# Substitutions in a minibinder directed at RlpA

The target is the probable endolytic peptidoglycan transglycosylase RlpA from Chitinophagaceae, possibly a single domain of it: MKGIISLLVAIFLGITGLQAQQLPSAGDTSYCLAPEYFNVAPPVVTKTYMGIASFYSAHLDGTKTATGETFRNSKFTAASNHMPLNTWVRVTNLNNGNSVIVRINDRMHPRMKKKGRVVDLSRAAAKALDFMKKGLTKVKVEEVPAGTID

The starting design is a 68-residue minibinder: DDDDDDLVFEMSISVKKSDPKAAEQTLKIFRRIAKKILAKNPDLTAQIYSDEDGDIISFLLEIRRKPQ

Modelled complex:
Amino acid sequence: MKGIISLLVAIFLGITGLQAQQLPSAGDTSYCLAPEYFNVAPPVVTKTYMGIASFYSAHLDGTKTATGETFRNSKFTAASNHMPLNTWVRVTNLNNGNSVIVRINDRMHPRMKKKGRVVDLSRAAAKALDFMKKGLTKVKVEEVPAGTID
Amino acid sequence: DDDDDDLVFEMSISVKKSDPKAAEQTLKIFRRIAKKILAKNPDLTAQIYSDEDGDIISFLLEIRRKPQ
């Protein structure tokens, strides 16, 4: 009983070598009979958001944010209404795969009309994601530990 | 959404409610940006909104096309 549950848990944990490369064949006894990677740490569950990113007008440089900090176009920060202030996130531009680490230090007005807006980025962060000509891009936003470096 | 067919531009930033000078500075910047846009685009209008939630005031500038 528990051996079957353990195999399902290993597959569910995304141990890729066990599920993809060891396809059972007709007449084969099974998939992997011994877990090759059972010492894998439990899966890390991180909060992830999908949606639209834009960026601040350059004229906002020097104004205050919701944390009381001075906003700088050059710092890697963002506004979001989805997570606590001072949360660190990895923002991935889904159109090109570029990513950047930013800290949430601001809020957006709740009337923001763009459906699915999840972050407004500093211009340095938007430049690193390479979407400033378009003005908007689809992103994945993943919470990461404070101090994460890519 | 049909409600946003006339929306041309929007921006937002927030401040601490306990810092009224920051709120005043933000509004001055929003008004200056709106004035620049409207001077070059007589077919547009601007609205500034505020919302308080806890100790935070969020500001929004919307620029929209005038109704026909």
């Amino acid at each position: 009983m528990k051996g079957i549950i353990s195999l399902l848990v290993a597959i569910f944990l995304g141990i890729t070598g066990l599920q993809a490369q060891q396809l059972p064949s007709a007449g084969d006894t099974s998939y992997c009979l011994a877990p090759e990677y059972f010492n894998v740490a439990p899966p890390v569950v991180t909060k992830t958001y999908m949606g639209i990113a834009s960026f601040y007008s350059a004229h906002l440089d020097g104004t205050k944010t919701a944390t009381g900090e001075t906003f700088r176009n050059s710092k890697f920060t963002a506004a979001s209404n989805h997570m606590p202030l001072n949360t660190w996130v990895r923002v991935t531009n889904l159109n090109n795969g570029n990513s950047v680490i930013v800290r949430i230090n601001d809020r957006m007005h709740p009337r923001m009309k763009k459906k699915g807006r999840v972050v407004d980025l500093s211009r340095a962060a938007a430049k690193a994601l390479d979407f400033m000509k378009k003005g908007l891009t689809k992103v994945k936003v993943e919470e990461v530990p404070a101090g994460t470096i890519d | 959404d049909d409600d946003d067919d006339d929306l041309v531009f929007e921006m937002s930033i927030s401040v601490k409610k306990s810092d009224p000078k920051a709120a005043e500075q933000t509004l001055k910047i929003f008004r200056r940006i709106a004035k620049k846009i409207l001077a070059k685009n007589p077919d547009l209008t601007a609205q500034i909104y505020s919302d308080e939630d806890g100790d935070i005031i969020s500001f929004l500038l919307e620029i929209r096309r005038k109704p026909q």

The binder's first strand runs along the site, pairing its Ser14 backbone with target Ala66. It meets target Tyr56, Leu60 and Lys64 as well as the largely basic stretch from Asp106 to Arg117. The binder's first helix rests against target His59, Thr63 and Lys64, and its second and third strands cover target His109 and its neighbours.

All structures and outcomes here are computed predictions, untested by experiment. Each variant is built on, and compared with, the best design so far, called the reference.

## D51I

With D51I, the binder is predicted to grip the target far worse. In the starting design, Asp51 on the second strand lies against target His109 and Pro110. The variant cannot be placed reliably, so its contacts are unknown. A rigid, β-branched side chain may fit this spot poorly. Asp51 stays.

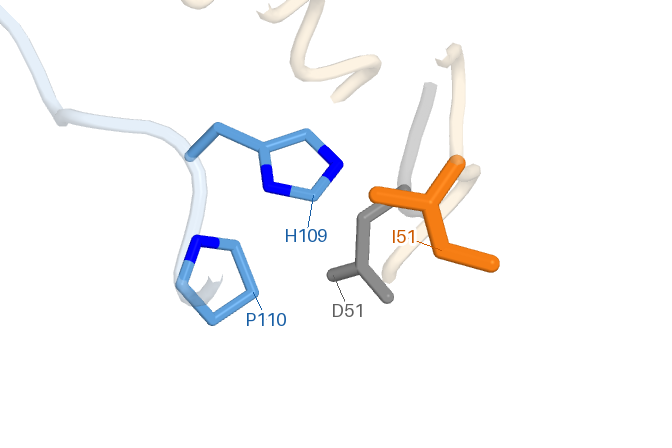
D51I overlaid on the reference pose near target His109 and Pro110, with the old side chain gray, the new one orange and target residues blue. The close-ups each come from a single predicted structure, whose polar contacts are dashed; the text follows the consensus of the predictions, so the two can differ.

## L60F and E62L

Consider L60F with E62L. Relative to the reference, the predicted affinity is sharply lowered. Binder Leu60, on the third strand, contacts target His109 and Arg111, while binder Glu62 grazes Arg111 and Lys113. The variant adopts a different pose in which both new side chains lean on His109. Added bulk or the loss of an acid near basic residues could be responsible. Neither substitution is kept.

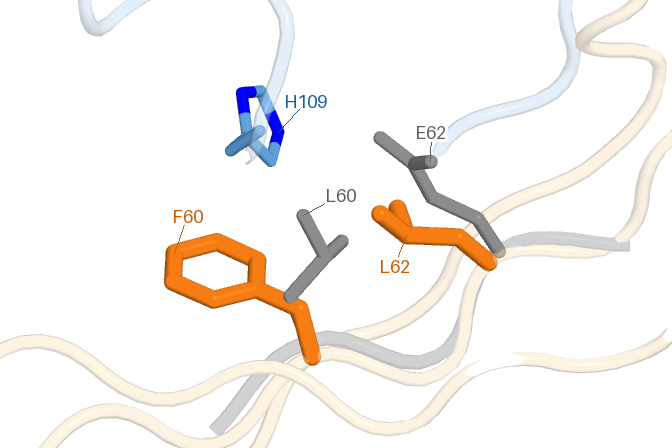
L60F and E62L beside target His109, with the reference binder overlaid on the new pose.

## S58T and F59T

For S58T with F59T, the model expects binding to fall steeply. On the binder's third strand, Ser58 sits against target His109, which Phe59 hardly reaches. No dependable pose emerges for the variant. An extra methyl group could crowd the histidine, or losing the phenylalanine could unsettle the binder's fold. The pair is dropped.

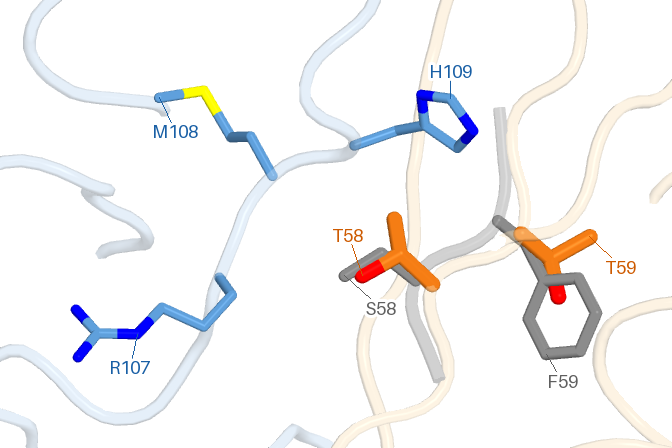
S58T and F59T on the reference pose, with target Arg107, Met108 and His109.

## I13W

According to the prediction, I13W makes the binder much worse at holding the target. Binder Ile13 meets target Tyr56, Leu60 and Phe71. Tryptophan retains these partners, reaches target Thr63, Lys64 and Thr65, and hydrogen-bonds to Thr63 and the Lys64 backbone. However, binder Leu7, Ser14 and Phe30 lose their packing against target Lys113, Ala66 and Leu60, respectively. The large ring seems to gain local contacts at the expense of the wider fit, and Ile13 stays.

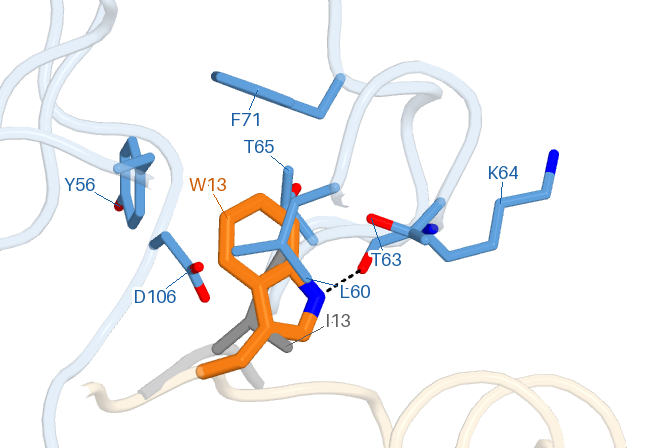
I13W among target Tyr56, Leu60, Thr63, Lys64 and Phe71.

## S12E

With S12E, the binder is expected to bind far less tightly. Ser12, on its first strand, hydrogen-bonds to the backbone of target His109 and touches Met112. The variant has no trustworthy placement, but glutamate is plausibly too long, or too costly to bury as a charge, this close to the target backbone. It is not retained.

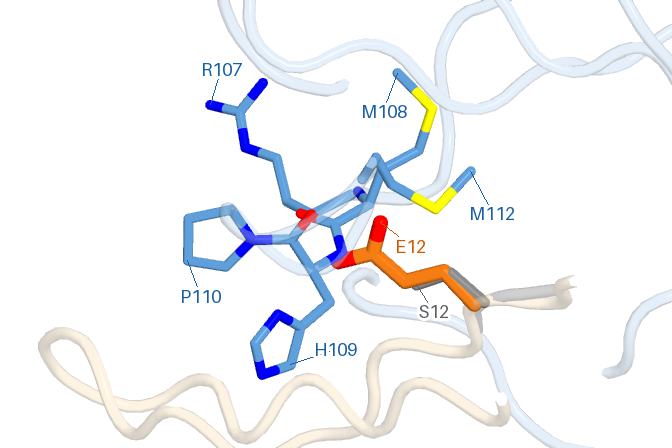
S12E on the reference pose, near target Met108, His109 and Met112.

## V15F

With V15F, the modelled association with the target seems to deteriorate severely. Binder Val15, further along the first strand, rests on target Lys64. The position of the variant is uncertain, so it is only an inference that an aromatic ring needs more room than is available here. The reference is unchanged.

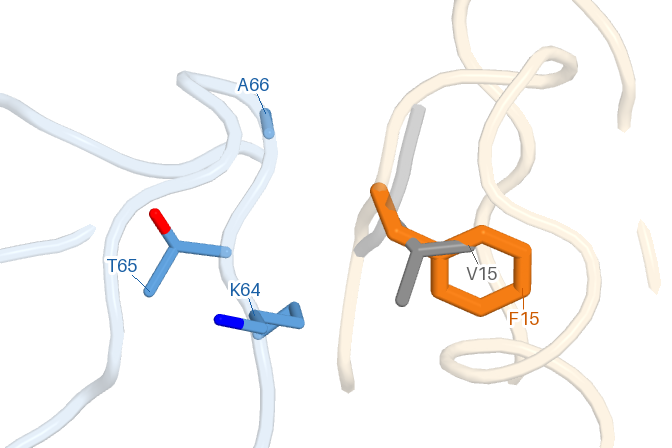
V15F on the reference pose, alongside target Lys64, Thr65 and Ala66.

## D4S

With D4S, the binder's computed grip on the target is much weaker. Asp4 belongs to the binder's acidic N-terminal loop and lies against target Lys113. Serine is smaller and uncharged, and the variant finds no convincing pose. The modest original contact does not explain so large an effect. Asp4 stays.

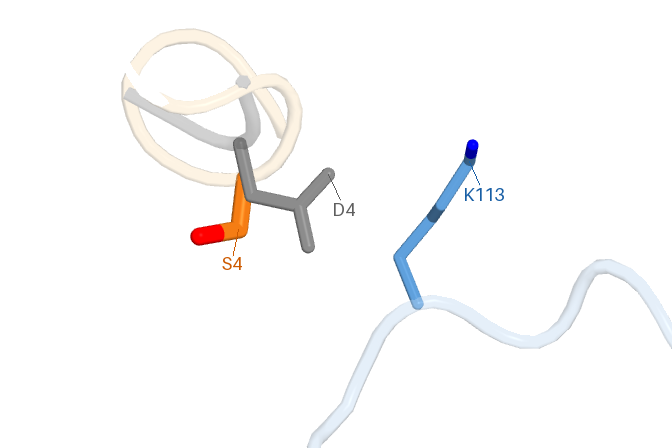
D4S on the reference pose, next to target Lys113.

## E10D and S12N

Consider E10D with S12N. Relative to the reference, the predicted affinity is raised. Binder Asp10 preserves the salt bridge to target Arg117 but gives up the glutamate's contact with Met112 and its hydrogen bond to the Lys113 backbone. Binder Asn12 keeps the serine's interactions with the target's His109 backbone and Met112, and adds packing against Met108 and a hydrogen bond to Asp120. An amide can donate a hydrogen bond to that carboxylate, whereas the glutamate of S12E might repel it.

Elsewhere, binder Asp4 and Leu7 move from target Lys113 to Lys115, which now forms salt bridges with binder Asp4 and Glu62. Binder Ile29 leaves target Thr63. Neither substitution can be credited alone, and both enter the new reference.

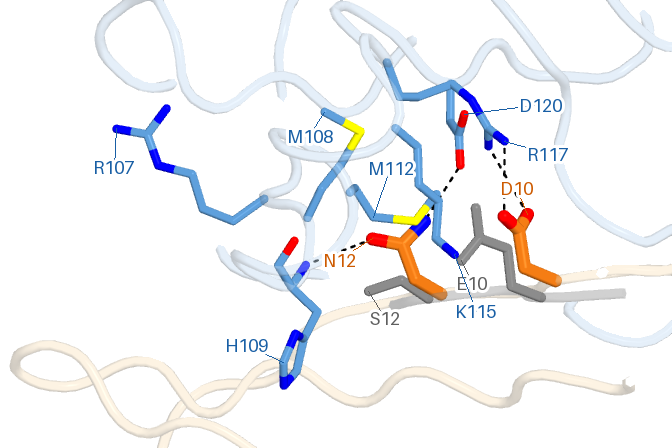
E10D and S12N with target Met108, His109, Met112, Arg117 and Asp120.

## I33M

For I33M, the model expects binding to hold. Isoleucine and methionine at this position in the binder's first helix both rest against target His59, suggesting that either hydrophobic shape serves. Binder Asp10 also comes near the like charge of target Asp120, with no evident net cost. The reference keeps Ile33.

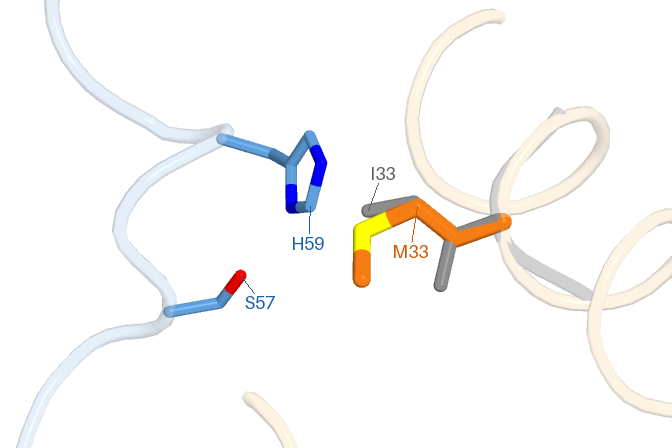
I33M near target Ser57 and His59.

## D4W and A22Y

According to the prediction, D4W with A22Y makes the binder far worse at holding the target. Binder Trp4 still touches target Lys115 but cannot form the aspartate's salt bridge. In the binder's first helix, Tyr22 contacts target Lys64, as alanine does. The lost charge pair or the bulk of either ring may contribute, but these effects cannot be separated. Both substitutions are discarded.

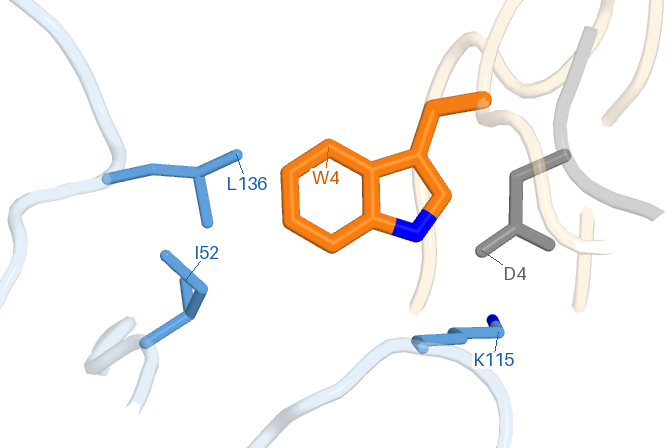
D4W with target Ile52, Lys115 and Leu136.

## V15I and E62Q

With V15I and E62Q, the binder is expected to bind much less tightly. In the reference, binder Val15 adjoins target Lys64, and binder Glu62 forms salt bridges with target Arg111 and Lys115. The variant's placement is unresolved. Neutralizing the glutamate is a plausible cause, although crowding at position 15 is also possible. The reference stands.

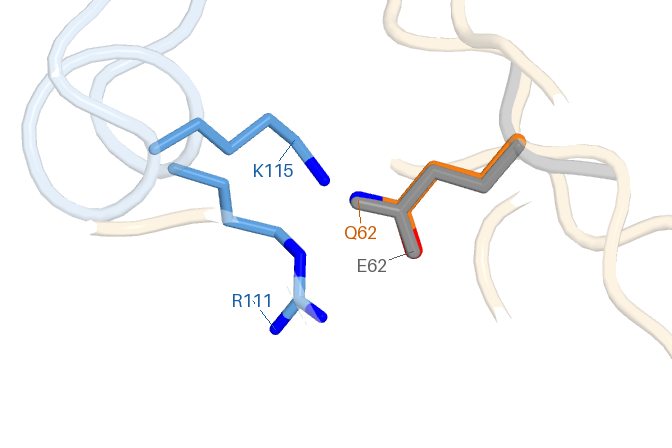
E62Q on the reference pose, with target Arg111 and Lys115.

## E62Q

With E62Q alone, the modelled association seems to deteriorate greatly. Binder Gln62 forms neither salt bridge and only brushes target Arg111. Binder Leu7 also loses contact with target Lys115, and the separation of binder Arg64 from that like charge does not compensate. Because glutamine is nearly the size of glutamate, the negative charge is probably what matters. This substitution could account for the preceding result, leaving the effect of V15I unknown. Glu62 stays.

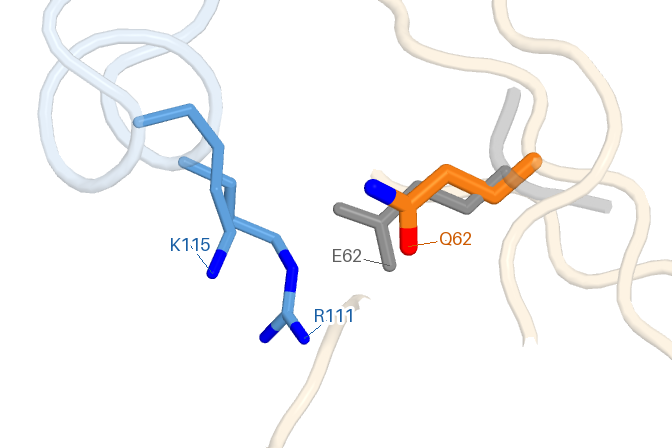
E62Q beside target Arg111 and Lys115.

## I13N

With I13N, the binder is predicted to grip the target about as well as the reference does. Binder Ile13 here touches target Tyr56 and Leu60. Asparagine keeps Leu60, loses Tyr56 and hydrogen-bonds to the target's Lys64 backbone, while binder Ser14 loses its backbone hydrogen bond to target Asp106. Taken with I13W, this even trade suggests that size matters more than hydrophobicity here. The substitution is not adopted.

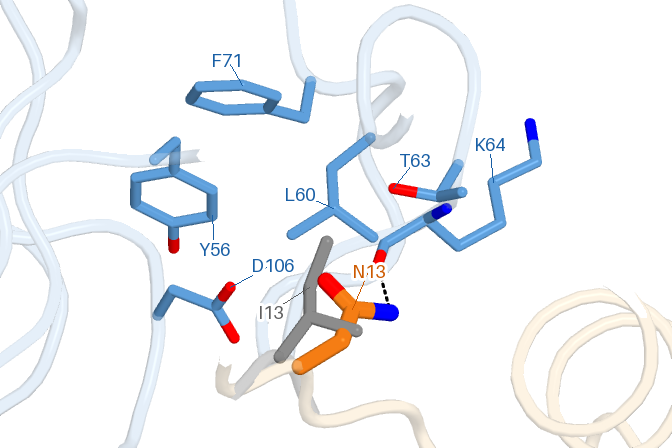
I13N among target Tyr56, Leu60, Lys64 and Asp106.

## I56M

Consider I56M. Relative to the reference, the computed affinity is greatly lowered. Ile56, on the binder's third strand, nestles against target Ala66 and Arg107, which also hydrogen-bond with binder Ser14. The variant yields no reliable complex. A longer, more flexible side chain may support this junction less well than compact isoleucine, which is retained.

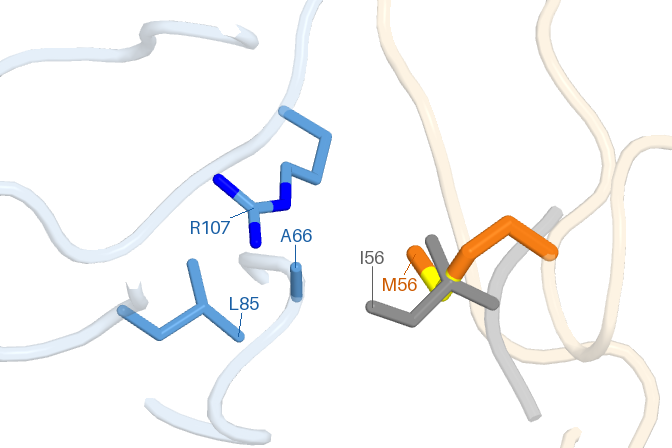
I56M with target Ala66, Leu85 and Arg107.

## K16Q

For K16Q, the model expects binding to stay about level. Binder Lys16, on the first strand, lies along target Thr67 and Gly68. Glutamine preserves that packing and adds a hydrogen bond to the Thr67 backbone. The positive charge appears dispensable, yet the new bond brings no clear benefit, and Lys16 remains.

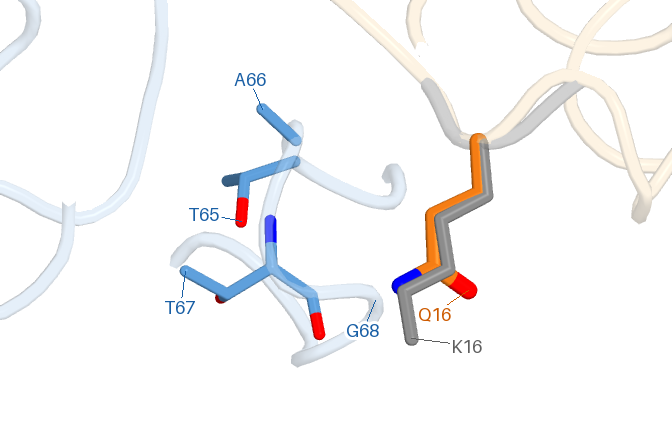
K16Q alongside target Thr65, Ala66, Thr67 and Gly68.

## S50V

According to the prediction, S50V makes the binder better at holding the target. Both serine and valine at this second-strand position only skim target His109, and binder Leu7 loses its contact with target Lys115, so the contacts do not explain the gain. Valine favors β-structure and may steady the strand between binder Tyr49 and Asp51, which both engage His109. This variant becomes the reference.

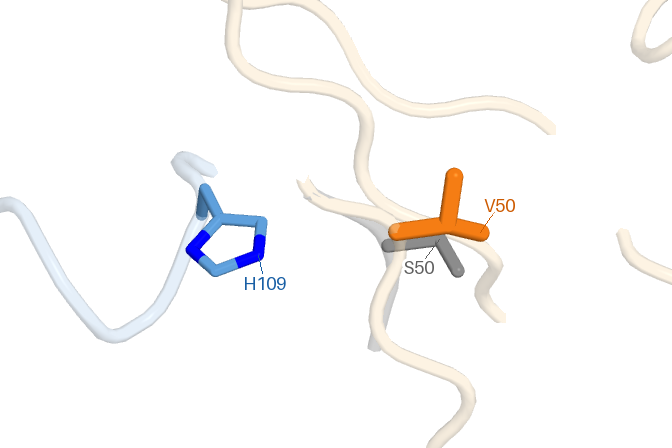
S50V near target His109.

## M11Q and I33M

With M11Q and I33M, the binder is expected to bind about as tightly as before. Binder Met11 touches target Leu60, while Gln11 also reaches target Tyr56 and Ser57 and hydrogen-bonds to the Ser57 backbone. Binder Met33 maintains the contact with target His59, and binder Gln25 gains one with target Thr63. The cost of removing water from an amide may offset these additions. The pair is not carried forward.

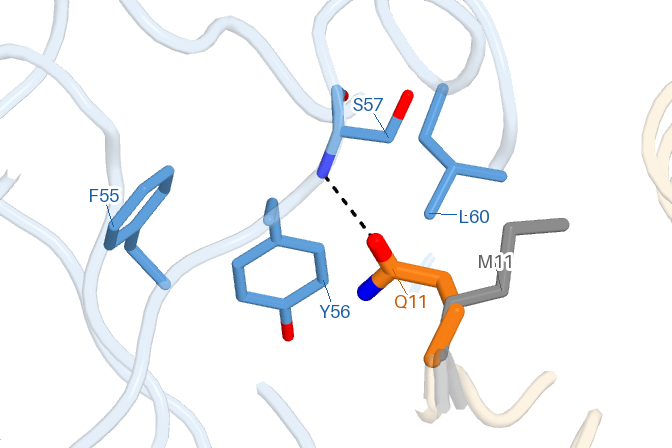
M11Q with target Phe55, Tyr56, Ser57 and Leu60.

## D4I and D51Y

With D4I and D51Y, the modelled association seems to hold. Binder Ile4 replaces the salt bridge to target Lys115 with packing, and binder Tyr51 meets target His109 and Pro110, as aspartate does. Binder Asp3 gains a salt bridge to target Arg111 and binder Leu7 returns to Lys115, which may compensate. Neither replaced aspartate is therefore indispensable in this combination, so charge alone is unlikely to explain the earlier losses at these positions. The reference is unchanged.

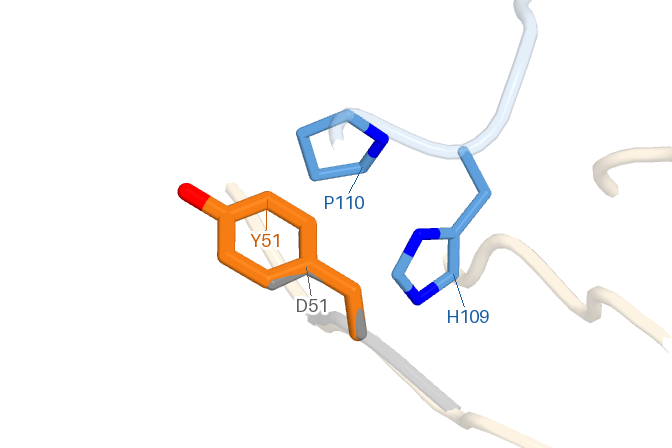
D51Y against target His109 and Pro110.

## The final design

The best design carries E10D, S12N and S50V, and is predicted to bind far better than the starting design, with a confidently modelled interface.

Its sequence is: DDDDDDLVFDMNISVKKSDPKAAEQTLKIFRRIAKKILAKNPDLTAQIYVDEDGDIISFLLEIRRKPQ

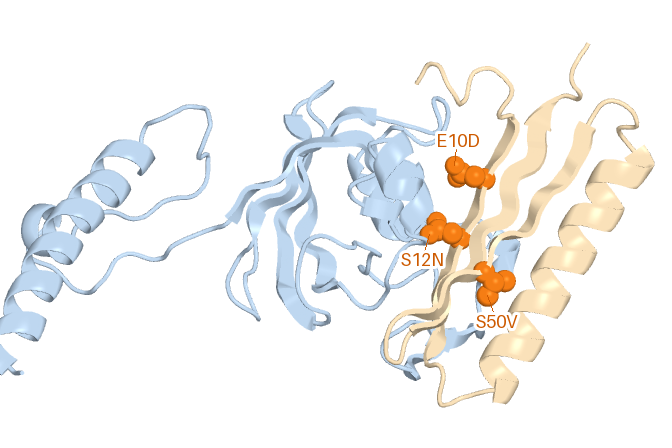
The whole final complex, with the target pale blue, the binder pale orange and the side chains changed by E10D, S12N and S50V as orange spheres.

## What the target wants from a binder

The predictions favor a first strand held close to the target by hydrogen bonds. Binder Ser14 engages target Ala66, Asp106 and Arg107, while a small, neutral, polar residue at binder position 12 meets the His109 backbone. Asparagine there also reaches target Asp120 and does best in combination with binder Asp10, which faces target Arg117. The clearest charge preference is for binder Glu62, opposite target Arg111 and Lys115.

Compact side chains are favored at binder positions 13, 15 and 56, as is valine at position 50, perhaps for structural reasons. Binder positions 11, 16 and 33 accept the similarly sized replacements tried, whereas results at 4 and 51 vary with the residue and its context.

The predictions disfavor large aromatic rings at binder positions 13 and 15, glutamate at 12, isoleucine at 51, serine at 4, methionine at 56 and loss of charge at 62, along with the paired third-strand substitutions near target His109. Additional contacts do not by themselves improve predicted binding, and preserving the fit of the whole interface appears to matter more.